A nanobody against the putative kinase RsbT

The surface this nanobody covers is a stretch of beta sheet and its bordering loops on RsbT, a putative serine/threonine-protein kinase from Brochothrix. It presents a mixture of hydrophobic, polar and charged side chains.

Target sequence: MHIKSKFEINSEWDIIEVRQEVRKVCKKIGFDYVTQAYIINFTSGICQNMYTVAQSGVFSIEGIIEEKRMGIKIIAVDQGPGIENMADFLSENIAVNQTDGIRLEMLSVRRWFDEFEIASTELGVDGVEVTVTKWLIKG

Starting nanobody sequence: QLQLVESGGGLVQAGGSMRLSCAASRNFKFFIVGWHRQAPGKQRELVATILAHGTNYADSVKGRFTISRDNTKNTVYLQMNSLKVEDTAVYYCAARDPFEKEYYWGQGTQVTVSS

Backbone model:
Amino acid sequence: MHIKSKFEINSEWDIIEVRQEVRKVCKKIGFDYVTQAYIINFTSGICQNMYTVAQSGVFSIEGIIEEKRMGIKIIAVDQGPGIENMADFLSENIAVNQTDGIRLEMLSVRRWFDEFEIASTELGVDGVEVTVTKWLIKG
Amino acid sequence: QLQLVESGGGLVQAGGSMRLSCAASRNFKFFIVGWHRQAPGKQRELVATILAHGTNYADSVKGRFTISRDNTKNTVYLQMNSLKVEDTAVYYCAARDPFEKEYYWGQGTQVTVSS
Repeated sequence: MHIKSKFEINSEWDIIEVRQEVRKVCKKIGFDYVTQAYIINFTSGICQNMYTVAQSGVFSIEGIIEEKRMGIKIIAVDQGPGIENMADFLSENIAVNQTDGIRLEMLSVRRWFDEFEIASTELGVDGVEVTVTKWLIKG
Repeated sequence: QLQLVESGGGLVQAGGSMRLSCAASRNFKFFIVGWHRQAPGKQRELVATILAHGTNYADSVKGRFTISRDNTKNTVYLQMNSLKVEDTAVYYCAARDPFEKEYYWGQGTQVTVSS
């Protein structure tokens, strides 16, 4: 059984509704309060980036409730500026004395979630798609 | 699944205008939808995309083409203005559900721009 919800993100007001749905799904899966807080903060950050940088986007959440696995999958897609050098953006081996807080934050997200994908198309004007998965029970 | 049908193509003079339509067999409000084109002897290229209210355009069409959506009709449009001979191509509509990796494609509509 999968619980799926999608939201258009066009303003900060849309984020309130999304946070409430994320909390509801996390509780239904059975995540502890610390895990719920992390996922909600991630949700707030990625949705804020959508409306401030990309002006619009779609936030999708899936609660996965199956016999052998339970978890949450989040897909955030926008049409904002892409990432010029994805390999450098995702590299953990580059020593960074820079003030690039967004890159450091995304590296933390990559390490925290059980599954992480980020993509940008070669059109050069395309947005970013971030897919993350967190398992409570992994089969 | 999702079926996409393009219409509105044809012959138009350079400098002219044309509107393409991409009709979906069901609601695709949350889908990423794009127009692609393939000119003779060239690779297919993305021309414009729409997701929610966000749009993107290839540099070659910025300011001349406008992508828009009417969710009540399950239709995405491509308004093409100031057409050039180099815009001659088969135009394809493609759409993807964010939960899926693959795109659904229409069969295409021919646009021919004469000088």

All structures and binding effects here are predicted by computation, and none is measured in a laboratory. Numbering runs sequentially along each chain and follows no antibody scheme. Mutations are always in the binder, and each round is compared with the parent sequence, the best design so far.

Problem. What do K29Y in CDR1 and G54S in CDR2 do to the starting nanobody?

Solution. Predicted affinity is higher, and both enter the parent sequence. Tyr29 keeps the lysine's packing against target Glu8 and adds a hydrogen bond to it. Where glycine only grazes the target, Ser54 makes a backbone hydrogen bond to target Gln79. These gains may outweigh the lost bond between binder His53 and target Ser56.

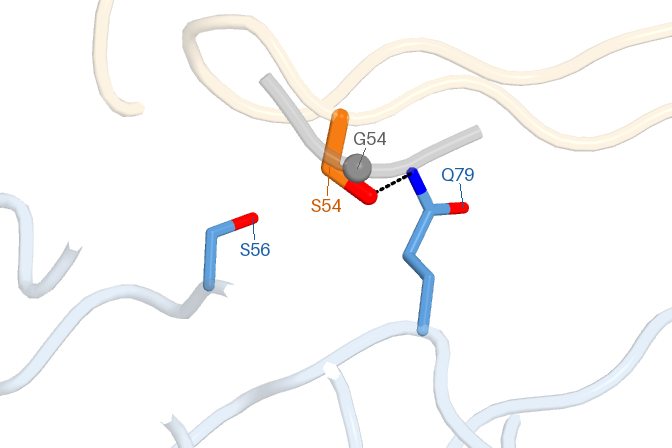
G54S beside target Ser56 and Gln79, with the old residue gray, the new one orange and target residues blue. Throughout, dashed lines are the polar contacts of just the one model drawn; the discussion ignores those that don't recur across predictions.

Problem. How does the binder fare with Y29H and F30W in CDR1, plus T49H in CDR2?

Solution. The combination is expected to hurt, so the parent sequence stays. The histidines preserve hydrogen bonds to target Glu8 and Gln79 but give up packing. Phe30 lies across target Lys6, Phe7, Glu8 and Val58, whereas Trp30 reaches only Lys6, suggesting that the larger ring fits poorly.

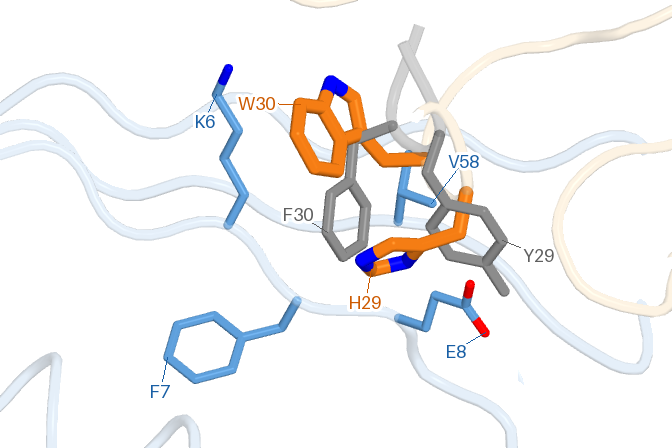
F30W and Y29H with target Lys6, Phe7, Glu8 and Val58.

Problem. What happens with F30V in CDR1 and F99R in CDR3?

Solution. Predicted affinity is far lower, and no reliable binding arrangement emerges. In the parent sequence both rings rest on the sheet, Phe99 against target residues including Lys4, Lys6 and Ile75. Valine may cover too little surface, and arginine would bring positive charge near those lysines.

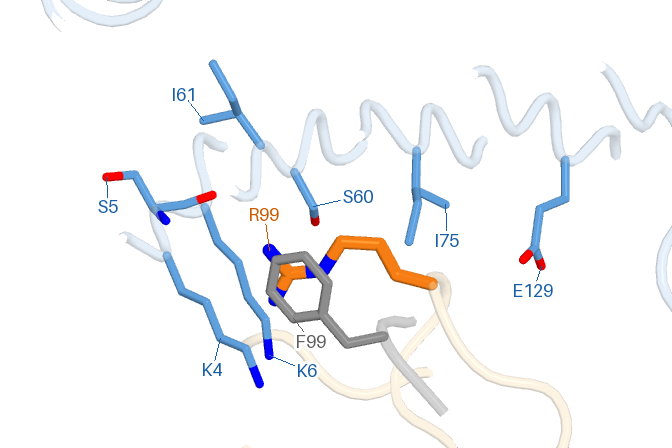
F99R laid onto the earlier design's pose, near target Lys4, Lys6 and Ile75.

Problem. Suppose lysine goes into both CDR1 and CDR2, as Y29K and T49K. What follows?

Solution. The pair is predicted to stabilize the complex and is carried forward. Lys29 only brushes target Glu8, losing the tyrosine's hydrogen bond. Lys49 trades threonine's bond to target Gln79 for packing there, and hydrogen bonds to target Thr121 and the backbone of Asp126. Its reach may be useful, though neither mutation is tested alone.

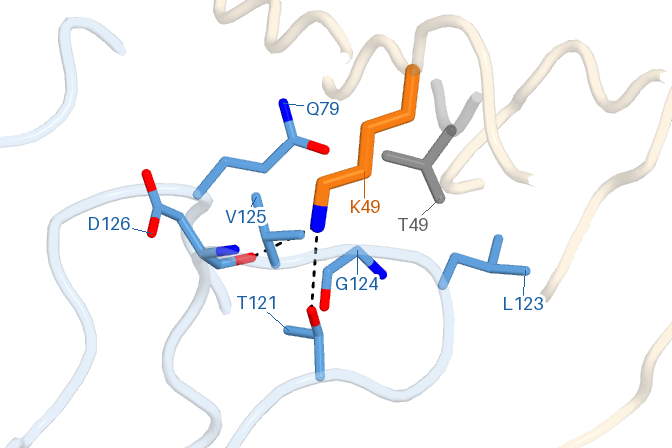
T49K with target Gln79, Thr121 and Asp126.

Problem. What is the effect of F30L in CDR1 with N56F in CDR2?

Solution. The predicted effect is negative. Leu30 retains most of the ring's partners but misses target Phe7. Binder Phe56 leans on target Val125, but its ring cannot replace asparagine's hydrogen bonds to target Gln79 and Asp126. Either loss could matter.

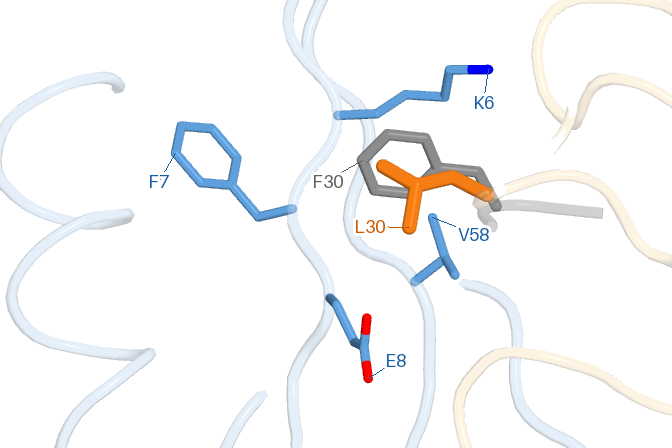
F30L against target Lys6, Phe7, Glu8 and Val58.

Problem. How does CDR2 respond to the aromatic mutations L51F and N56Y?

Solution. They are expected to hurt badly, and the binder cannot be placed with confidence. In the parent sequence Leu51 nestles among target Val58, Val77, Asp78 and Gln79, while binder Asn56 bonds to Gln79. Bulky rings may crowd this region.

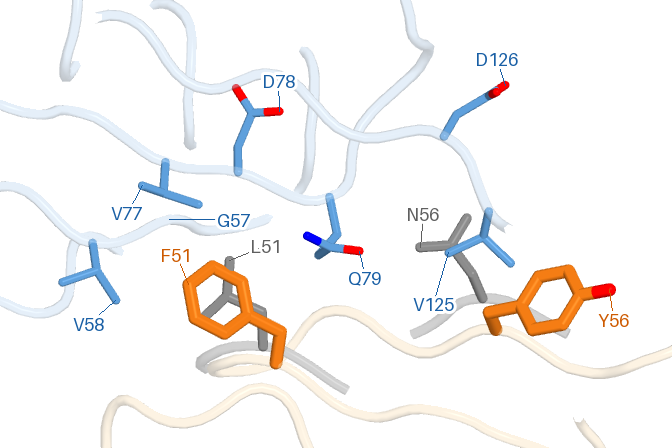
L51F and N56Y with target Val58, Val77, Gln79 and Asp126.

Problem. What about L51I in CDR2 together with R96Y in CDR3?

Solution. Predicted affinity is lower. Ile51, branching nearer the backbone, keeps leucine's other partners but loses target Asp78. Tyr96 still lies against target Glu122 and Leu123, exchanging arginine's salt bridge with Glu122 for a hydrogen bond to target Glu129. Altered shape, lost charge or both may be responsible.

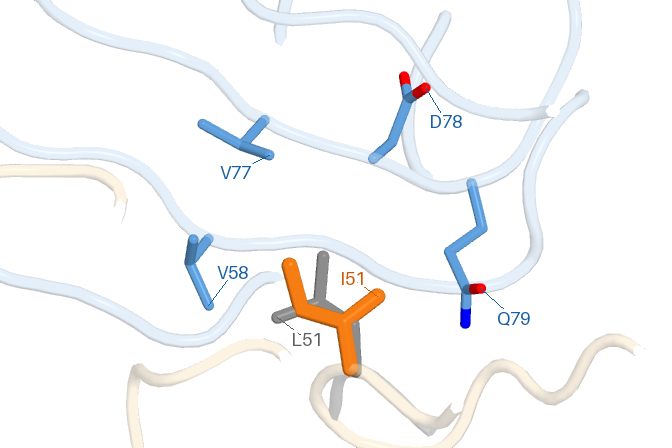
L51I among target Val58, Val77, Asp78 and Gln79.

Problem. Which way do K29N in CDR1 and F99T in CDR3 move the design?

Solution. They are predicted to destabilize the complex greatly. Position 29 hardly meets target Glu8 before or after. Thr99 hydrogen bonds to target Lys4 and still touches Ile75, but abandons the ring's contacts with target Lys6, Val58, Phe59 and Ser60. That uncovered surface is the likelier cause.

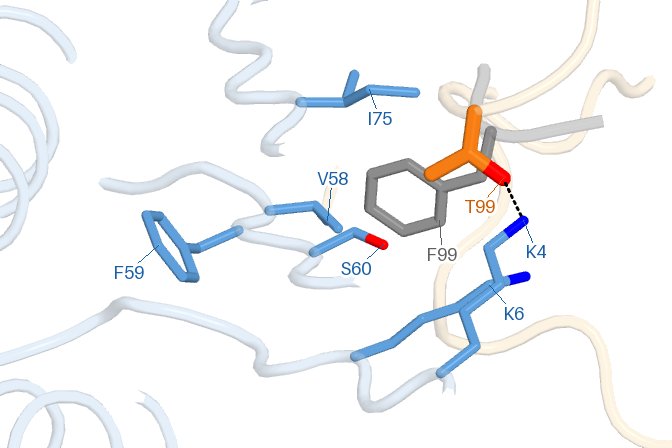
F99T with target Lys4, Lys6, Val58 and Ile75.

Problem. What comes of the neighboring CDR2 mutations H53Q and S54L?

Solution. The predicted effect is strongly negative. Gln53 stays against target Asn10 without histidine's hydrogen bond to it. Leu54 packs along target Gln55, Ser56 and Gln79, but lacks the hydroxyl that bonds to Gln79 and the backbone of target Ala54. Packing seems a poor substitute on this polar edge.

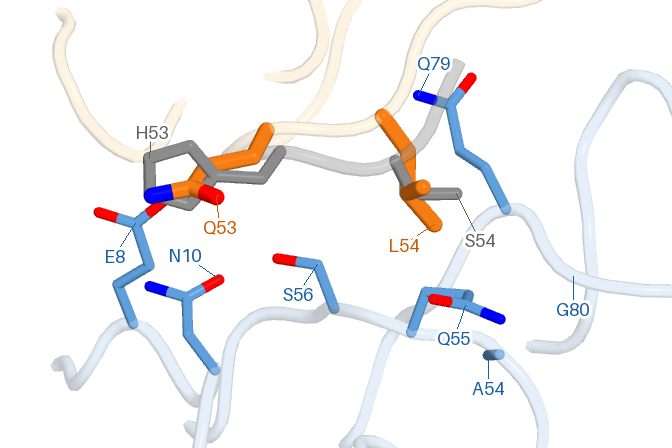
S54L and H53Q near target Asn10, Ala54, Ser56 and Gln79.

Problem. Where does H53E in CDR2, paired with R96Y in CDR3, leave the design?

Solution. Predicted affinity is about the same, and the parent sequence is retained. Glu53 loses the hydrogen bond to target Asn10 but adds a backbone bond to target Gln55. Tyr96 keeps target Leu123 and loses the salt bridge to Glu122. Those lost interactions appear dispensable, or else compensated.

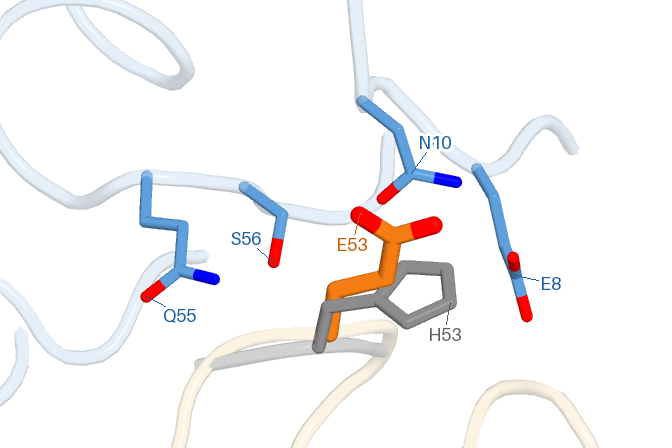
H53E with target Asn10, Gln55 and Ser56.

Problem. What if each CDR changes at once, through I32K, K49L and F99K?

Solution. Predicted affinity is much lower, with no dependable model of the complex. In the parent sequence Ile32 contacts target Thr121 and Leu123, Lys49 donates hydrogen bonds, and Phe99 covers the sheet. Putting charges at the packing positions while removing the donor plausibly mismatches this surface.

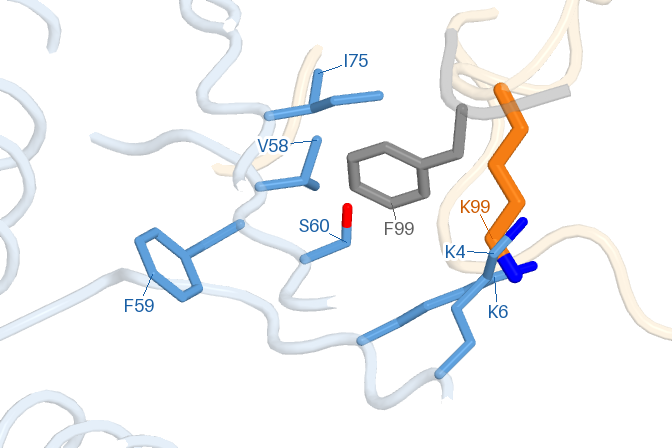
F99K laid onto the earlier design's pose, near target Lys6, Val58 and Ile75.

Problem. How do S54L in CDR2 and F99P and K101F in CDR3 work together?

Solution. This round is expected to hurt a great deal. Leu54 gives up serine's side-chain hydrogen bonds, and Pro99 retains only target Ile75 from the ring's broad footprint. Phe101 scarcely reaches target Glu117 and cannot make lysine's salt bridge with target Glu129. All three losses may contribute.

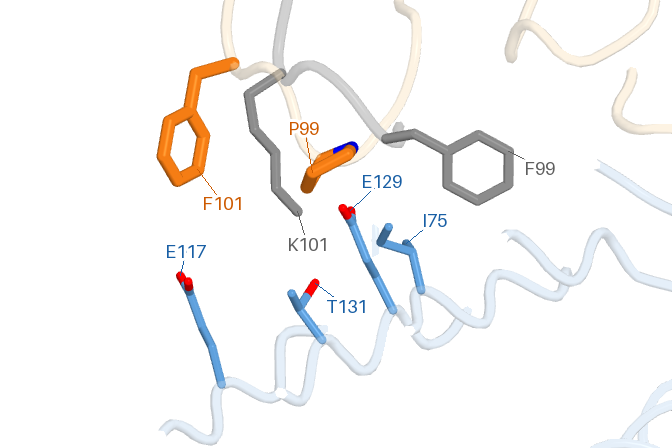
F99P and K101F with target Ile75, Glu117 and Glu129, the old binder laid onto the new pose.

Problem. What should we expect from S54D in CDR2 and Y103V in CDR3?

Solution. The pair is predicted to destabilize the complex. Asp54 keeps its backbone bonds but, lacking a hydroxyl donor, loses the bond to target Ala54. Nearby, binder His53 loses its hydrogen bonds to target Asn10 and Ser56. Val103 only skims target Leu123, against which the tyrosine rests.

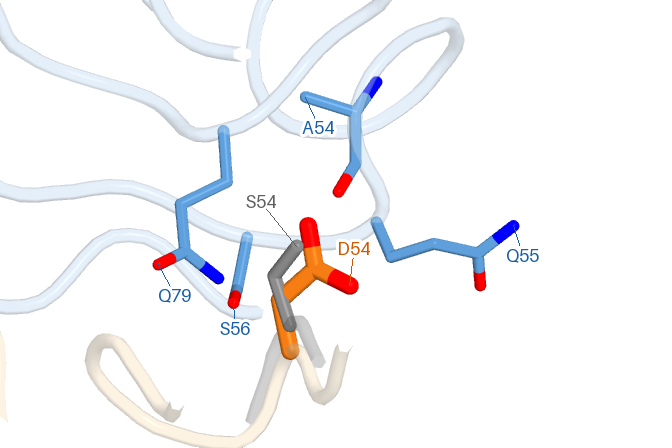
S54D beside target Ala54, Gln55, Ser56 and Gln79.

Problem. What results from the consecutive CDR3 mutations P98W, F99Q and E100Q?

Solution. The predicted effect is severely negative, and the binder's placement becomes uncertain. In the parent sequence Pro98 sits on target Val77, Phe99 spans the strands, and Glu100 pairs with target Lys4. Added bulk, a missing phenyl ring and a neutralized charge could each unsettle this loop.

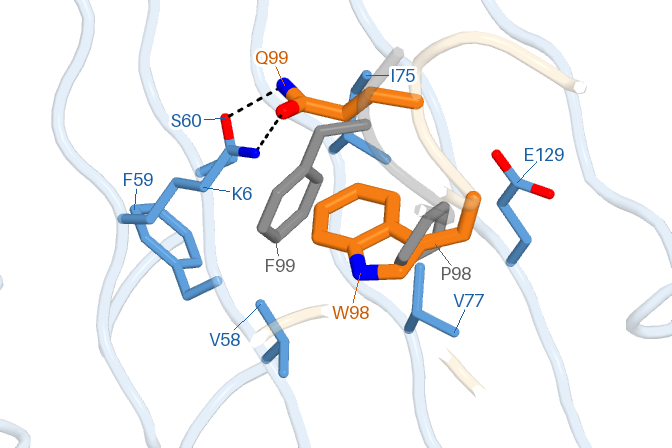
F99Q and P98W with target Val58, Ile75, Val77 and Glu129.

Problem. How does the design fare with K49Y, I50H and S54Y, all in CDR2?

Solution. Predicted affinity ends up far lower. Both tyrosines lean on target Gln79, and Tyr49 also on target Val125, but the hydrogen bonds of Lys49 and Ser54 disappear. Position 50, already marginal, makes no lasting contact. Binder Leu51 also loses target Val77 and Asp78, suggesting that the rings displace the loop.

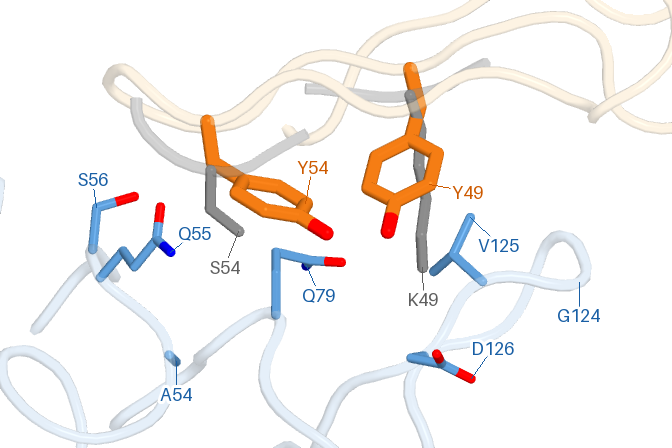
K49Y and S54Y near target Ser56, Gln79 and Val125.

Problem. What does threonine do as K49T and S54T in CDR2 and Y103T in CDR3?

Solution. The set is expected to help, and it forms the new parent sequence. Thr49 exchanges lysine's bonds for a hydrogen bond to target Gln79 and packing on Val125. Thr54 keeps a hydroxyl, bonding to the backbone of target Ala54 and to both backbone and side chain of target Ser56. Thr103 swaps packing on target Leu123 for a hydrogen bond to Glu122, while binder framework residues His36 and Leu46 engage target Leu123 and Val125. Smaller side chains may let that loop approach, though no single mutation can be credited.

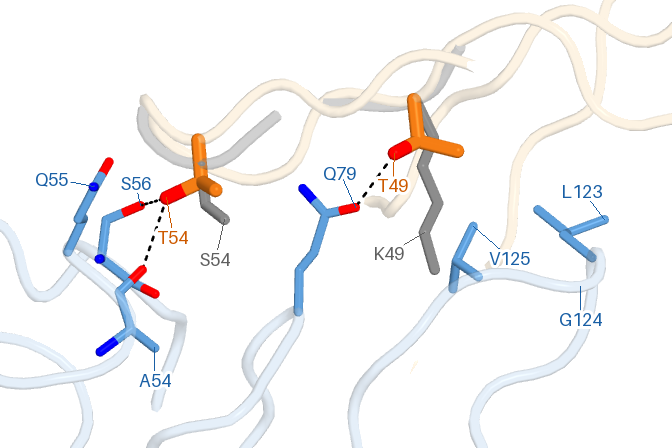
S54T and K49T with target Ala54, Ser56, Gln79 and Val125.

Problem. What follows from F30Y in CDR1 with L51E and A52N in CDR2?

Solution. They are predicted to destabilize the complex sharply, leaving no trustworthy structure. Glutamate would put a charge where Leu51 meets target Val58 and Val77. Tyr30 and Asn52 would add polar bulk where Phe30 and Ala52 touch target Glu8. The buried charge is a plausible cause, but there are no new contacts to confirm it.

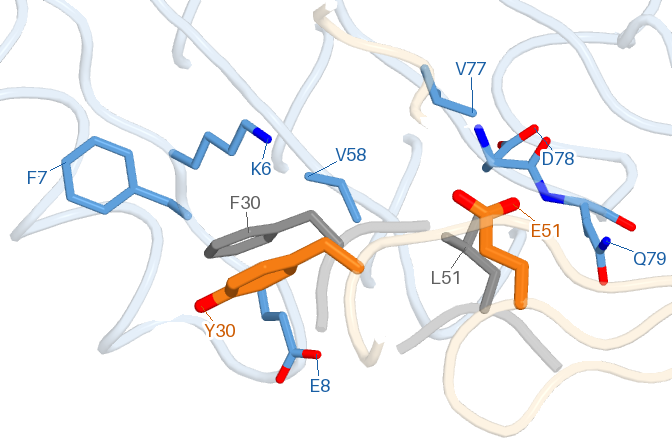
L51E and F30Y with target Glu8, Val58, Val77 and Asp78.

The best design comes from the round with K49T, S54T and Y103T. Since positions 29 and 49 return to their starting residues, it differs from the start only by G54T and Y103T. Its predicted affinity is far higher, and its interface is modelled confidently.

Best sequence: QLQLVESGGGLVQAGGSMRLSCAASRNFKFFIVGWHRQAPGKQRELVATILAHTTNYADSVKGRFTISRDNTKNTVYLQMNSLKVEDTAVYYCAARDPFEKETYWGQGTQVTVSS

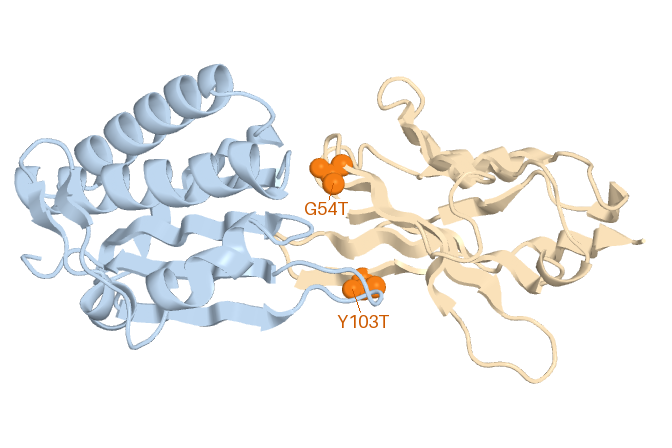
The whole final complex, with the target pale blue, the binder pale orange and side chains that differ from the start as orange spheres.

So what does this target want? The predictions favor hydrophobic side chains of particular shapes over the sheet: binder Phe30 across target Lys6 to Glu8, Leu51 on target Val58 and Val77, and Phe99 reaching from target Lys6 to Ile75. Every variant replacing one of these fares worse, although always alongside other mutations.

Around that core, the predictions favor a small hydroxyl side chain at binder position 54, threonine or lysine at 49, and asparagine at 56, all offering hydrogen bonds. In the best design, binder Arg96, Lys101 and Thr103 meet the acidic patch of target Glu122 and Glu129, and binder Glu100 pairs with target Lys4. Binder positions 29, 53 and 96 appear to allow some variation. The predictions argue against charged or reshaped side chains in the core, and against bulky hydrophobic groups in place of the hydrogen bond partners at binder positions 49, 54 and 56.